Designing a nanobody against Campylobacter acyl carrier protein

The target was acyl carrier protein from Campylobacter, a small protein that carries growing fatty acid chains. The site was a mostly helical surface with both hydrophobic and charged side chains. Nothing was measured: all structures and effects on binding were computed predictions.

Target sequence: MDKKIAKFKDTIECDEPITPQTPLDSLAEWDSMGKISTIVMLADDYNHTLTYDELKELKVVGDILDLMNE

Starting nanobody: EVQLVESGGGLVQPGGSLTLSCAASGFSFSILGMAWYRQAPGKKRELVAGITSDGRTRYMDSVKGRFTISRDNAKNSVYLQMNSLRAEDTAVYYCATFVEFEDEYGELQLLLLWGQGTLVTVSS

Modelled complex:
């Protein structure tokens, strides 16, 4: 969990403390660049091709972490 | 029809400079952000630089101080000025554009568009 949070923070360049319960829309880094970088990270690092319809349904940081499965 | 047209790639010596361009056409959509990614052979794609619609920029650490992303909203274009190029910058550079539109049901939709890529080779 902590390693997944660190990877997500690095992906969107977030320096603030976050938890799996942190709302994505509360993060300034969850902008178009953060979304693009997350799509690429999930595809490249976890072989998960995130569709935009799936992206729209993500609400909290934990929803991203749940997709980071090897 | 929305199209991304990339240009400016080529062969350059270490320490040299290139300017990459990416122009979006077919303006049925709102452009939220534009980014440059790169992929070297056998490597994963990585974000190089990005710029949001309100002008905020982000850079990967290895290119900070060397690369500058900029945007010309009148031309729906983004540029990547690459200075002090190194061999490790050799890659295919892709433009990505995040566009937003409201569908017929009133819901926001996003479309991520990629260019075809332009090859940058840094070789002595």

Numbering runs sequentially along each chain, not by an antibody scheme. Initially, the binder's framework and CDR3 covered target M33, I36 and V40, while its basic residues paired with target D31, D44 and D45. Each step edited the incumbent, the best binder so far.

1. F98I changed a CDR3 phenylalanine that rested on target S32, K35 and I36. Predicted binding after the edit was about the same, and the incumbent stayed. Isoleucine traded target S32 for I39, and binder L110 reached target L55, suggesting that the aromatic ring was dispensable.

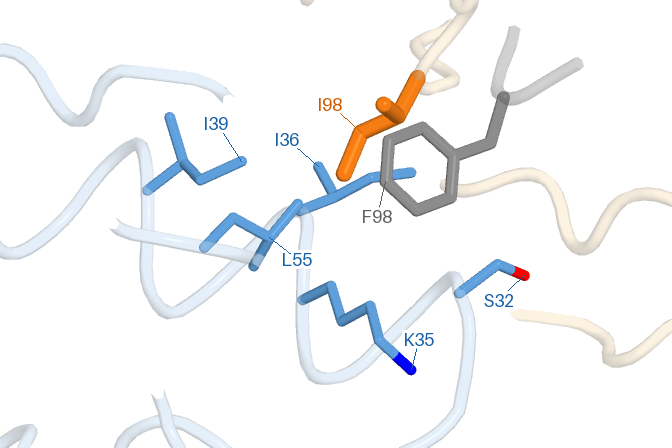
F98I beside target S32, K35, I36 and I39, with the old side chain gray, the new one orange and target residues blue. The close-ups each come from a single predicted structure, whose polar contacts are dashed; the text follows the consensus of the predictions, so the two can differ.

2. Q109R replaced a CDR3 glutamine with no lasting target contact. Think of it as a neutral edit for predicted binding; it was not kept. Arginine formed a salt bridge with target D53 but also approached target K56, so attraction and repulsion may have cancelled.

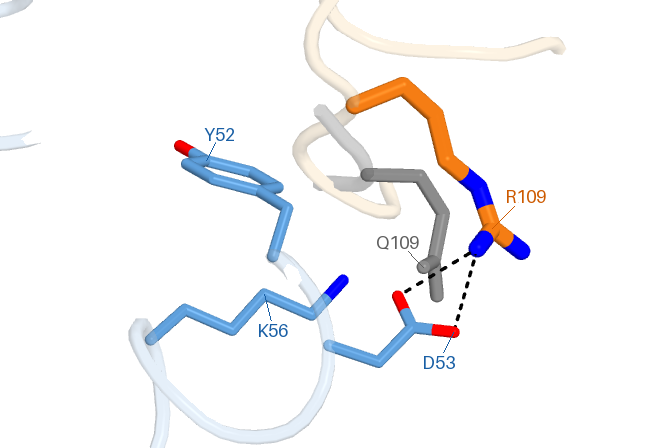
Q109R with target Y52, D53 and K56.

3. L108D altered a CDR3 leucine that also lacked a steady partner. Relative to the incumbent, the modelled interaction was neither stronger nor weaker, so leucine stayed. The new hydrogen bond to target Y52 used the residue's backbone, and the carboxylate apparently added little.

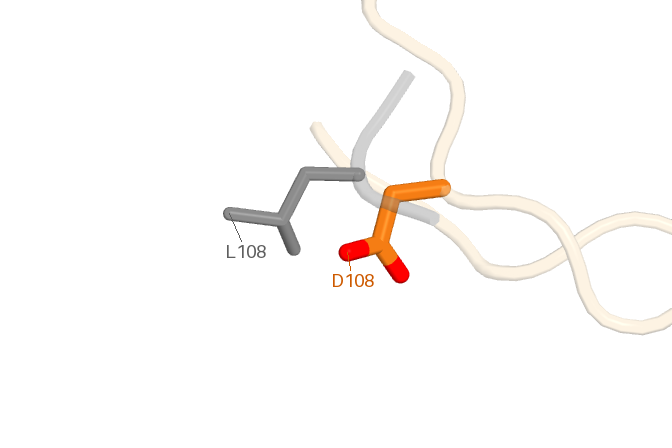
L108D, with no target residue near enough to draw.

4. R58H and L112I came together. In CDR2, R58 had bonded to the backbone of target I12 and paired with target D31; in CDR3, L112 had touched target I36. The predicted effect was unfavorable for binding, and both were dropped. The variant could not be placed reliably. Losing arginine's charge and reach may have mattered, but neither edit was isolated.

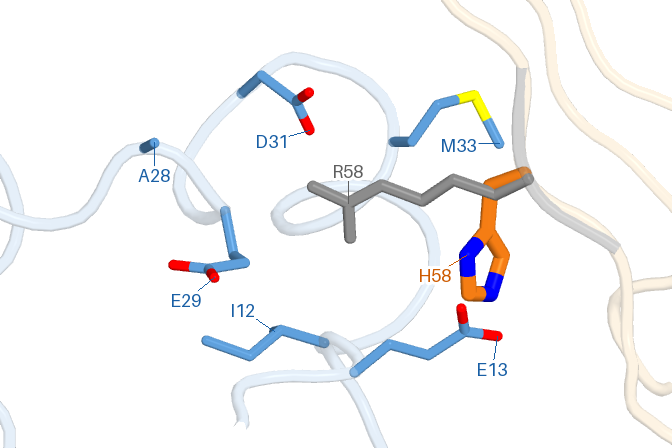
R58H overlaid on the earlier design's pose, near target I12, E13, D31 and M33.

5. G50V and L110I changed a CDR2 glycine that grazed target M33 and a CDR3 leucine lying against target Y52. Predicted binding afterward was weaker, and the incumbent stood. No dependable arrangement emerged. Both new side chains branch close to the backbone, and either might have fitted poorly.

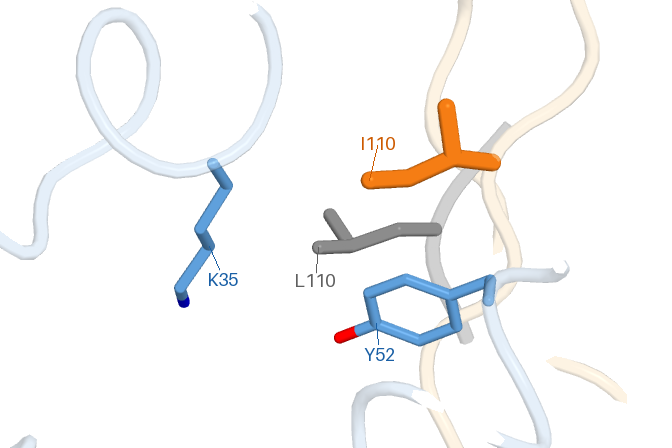
L110I with target K35 and Y52.

6. Q109F put an aromatic ring in place of the unengaged CDR3 glutamine. It amounted to a downgrade in predicted binding and was discarded. The binding geometry was uncertain, so contacts could not explain the loss.

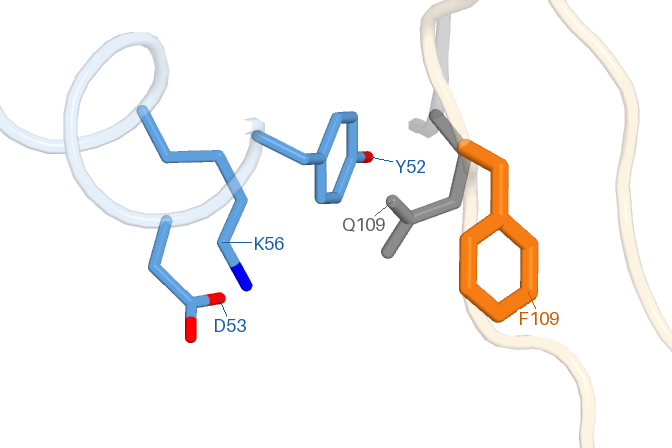
Q109F with target Y52, D53 and K56.

7. F98L again replaced the ring lying on target S32, K35 and I36. Relative to the incumbent, it made the modelled interaction stronger and was carried forward. Leucine retained those partners, binder L110 gained target L55, and binder Y37 lost a hydrogen bond to target S37. Since isoleucine had brought no gain, leucine's particular shape probably mattered more than its smaller size alone.

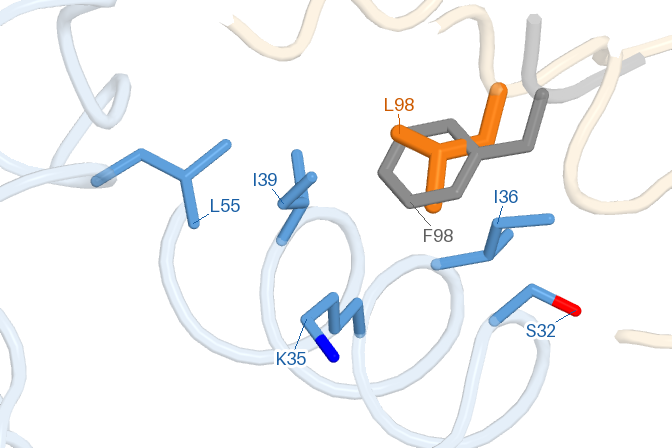
F98L with target S32, K35, I36 and L55.

8. R58G was paired with F101E. In this incumbent, binder R58 lay against target E13 and M33, formed a salt bridge with that glutamate, and hydrogen-bonded to target S37 and the T11 backbone. F101 in CDR3 had no stable partner. The computed effect on binding was unfavorable, and neither edit was kept. Glycine only brushed target M33, and the new glutamate stayed unengaged, making the lost arginine contacts the likelier cause.

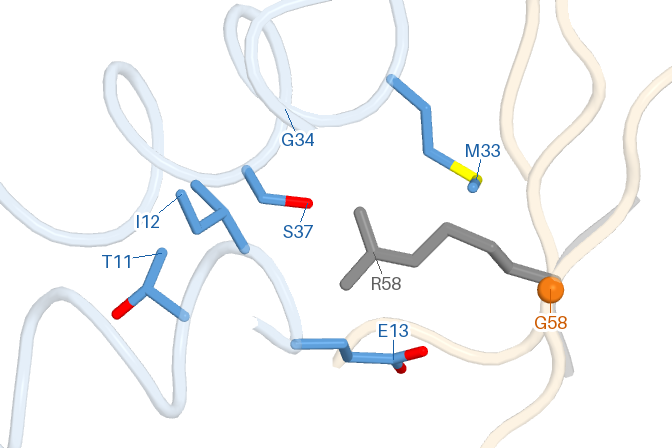
R58G with target T11, E13, M33 and S37.

9. R56T removed a CDR2 arginine that paired with target D31. Predicted binding afterward was about the same, and arginine stayed. Threonine made no lasting contact, so that salt bridge seemed to contribute little, as is common when water competes for the charges.

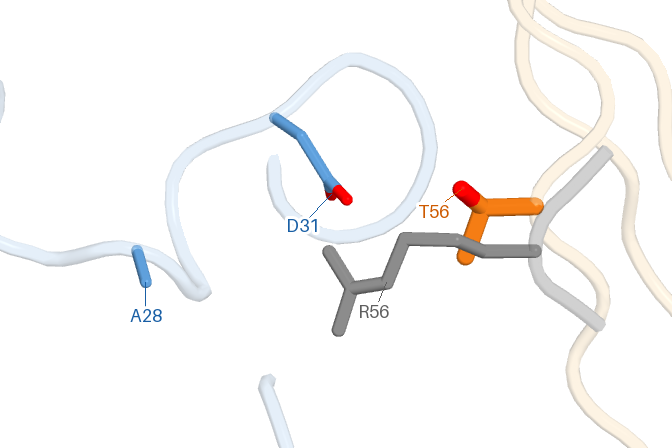
R56T with target A28 and D31.

10. G33Y and G50I enlarged two binder glycines: G33 in CDR1 had skimmed target S32 and I36, and G50 had grazed target M33. The pair was a large downgrade to predicted binding and was rejected. No reliable complex emerged. Perhaps there was too little room for such bulk, though either edit could have been responsible.

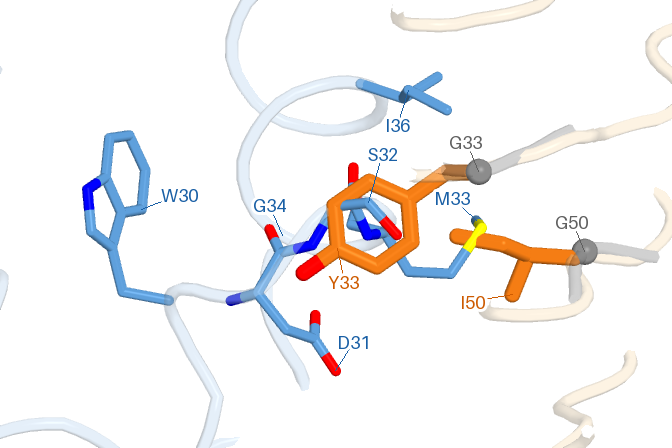
G33Y and G50I overlaid on the earlier design's pose, near target S32, M33 and I36.

11. G33A and I51M changed the same CDR1 glycine, beside target S32 and I36, and a CDR2 isoleucine that just reached target M33. Relative to the incumbent, they strengthened the modelled interaction, and both were carried forward. Alanine settled against target S32 and M33, while binder M51 remained marginal. A methyl group plausibly filled a small gap, but this step alone could not separate the edits.

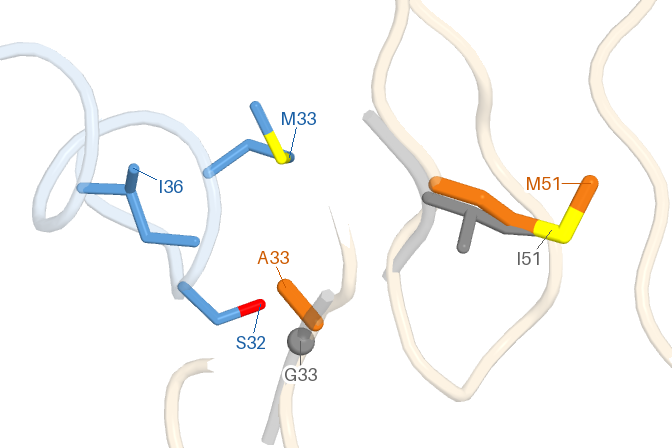
G33A and I51M with target S32, M33 and I36.

12. R58N and L98D replaced the arginine then contacting target I12, D31 and M33 and the leucine on target S32 and I36. The predicted effect was strongly unfavorable for binding, and both were dropped. The variant had no trustworthy placement. Burying a carboxylate against hydrophobic surface could have been costly, as could losing the arginine.

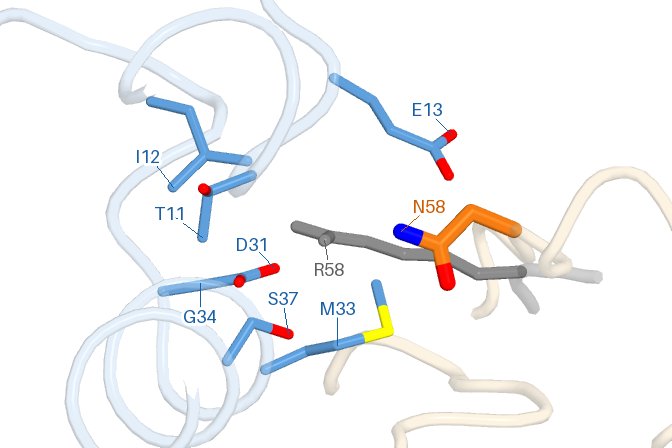
R58N with target I12, E13, D31 and M33.

13. M51I restored the original residue where methionine only brushed target M33. Predicted binding afterward was about the same, so the incumbent kept methionine. Isoleucine was equally peripheral, which pointed to G33A as the source of the gain in step 11.

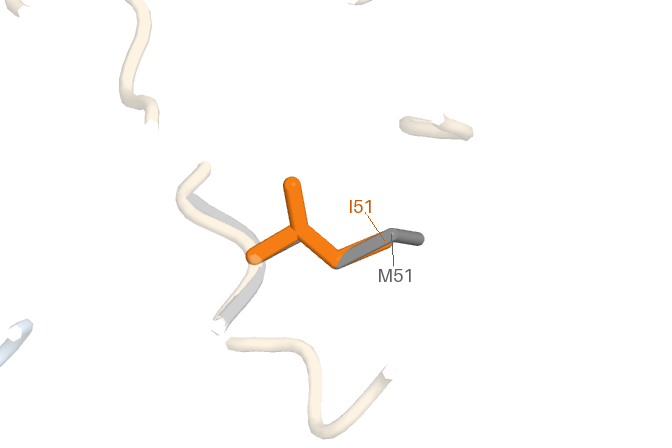
M51I, with no target residue near enough to draw.

14. L110E put a negative charge where the CDR3 leucine had rested on target Y52. Think of it as an upgrade to predicted binding; it joined the incumbent. Glutamate lay along target K35 and formed a salt bridge with it, while binder F101 picked up target Y52. The combined packing and charge pairing probably outweighed a lost hydrogen bond from binder R58 and the approach of binder K44 to target K7.

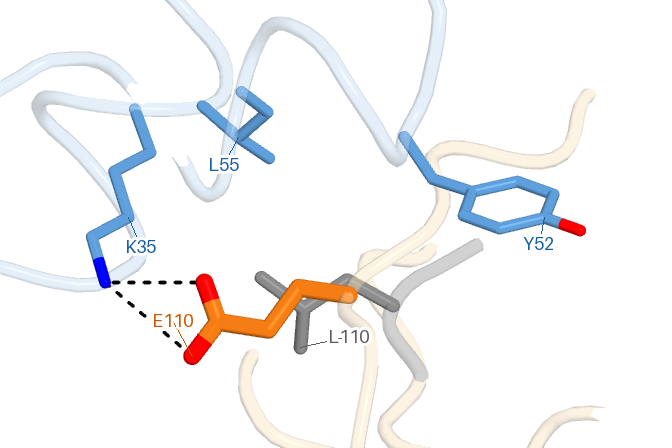
L110E with target K35, Y52 and L55.

15. T52L and E110D changed a CDR2 threonine on target M33 and the glutamate paired with target K35. Relative to the incumbent, they made the modelled interaction far weaker and were discarded. Leucine touched target D31 and M33; aspartate kept the salt bridge but lost the packing. Binder L32, A33 and L111 also lost contacts with target S32, M33 and Y52, respectively. Crowding by leucine, aspartate's shorter reach, or both may have been responsible.

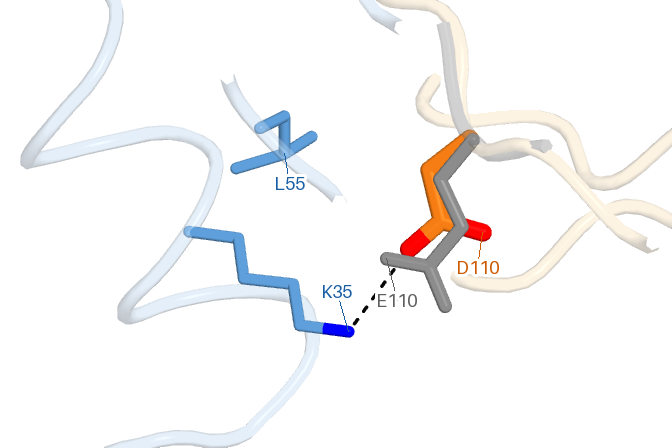
E110D with target K35 and L55.

16. M51I and L98Y replaced the methionine at the edge of target M33 and the leucine on target S32, K35 and I36. The computed effect on binding was unfavorable, and the incumbent stood. Both positions kept their partners, and binder E110 gained target Y52, but binder F101 left that tyrosine and binder E107 lost its salt bridge to target K56. Because M51I had been neutral earlier, the bulkier Y98 was the likelier cause, perhaps by shifting CDR3.

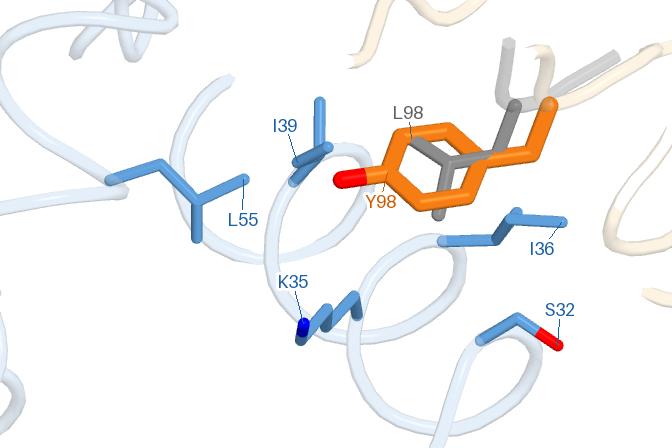
L98Y with target S32, K35, I36 and I39.

The best design came from step 14 and carried G33A, I51M, F98L and L110E. Its predicted binding was far better than the starting nanobody's, and its interface was modelled with confidence.

Final nanobody: EVQLVESGGGLVQPGGSLTLSCAASGFSFSILAMAWYRQAPGKKRELVAGMTSDGRTRYMDSVKGRFTISRDNAKNSVYLQMNSLRAEDTAVYYCATLVEFEDEYGELQELLLWGQGTLVTVSS

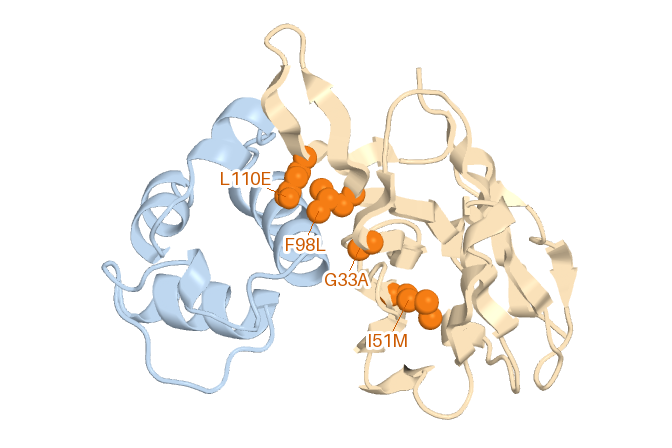
The final complex, with the target pale blue, the binder pale orange and side chains that differ from the start as orange spheres.

Overall, the predictions favored a close hydrophobic fit over target M33, I36 and V40, supported by binder A35, Y37, L47, L112 and W114. Within that surface, they preferred alanine at binder position 33 and leucine, over isoleucine or an aromatic ring, at 98. Around it, they favored glutamate at binder 110, long enough to both pack and pair with target K35, and retaining arginine at binder 58. Binder positions 51, 56 and 108 tolerated the edits tried.

They disfavored phenylalanine at binder 109. Variants with bulky residues at binder 33, 50 or 52, aspartate at 98 or 110, or a replacement for R58 also fared worse, although those warnings all came from paired edits.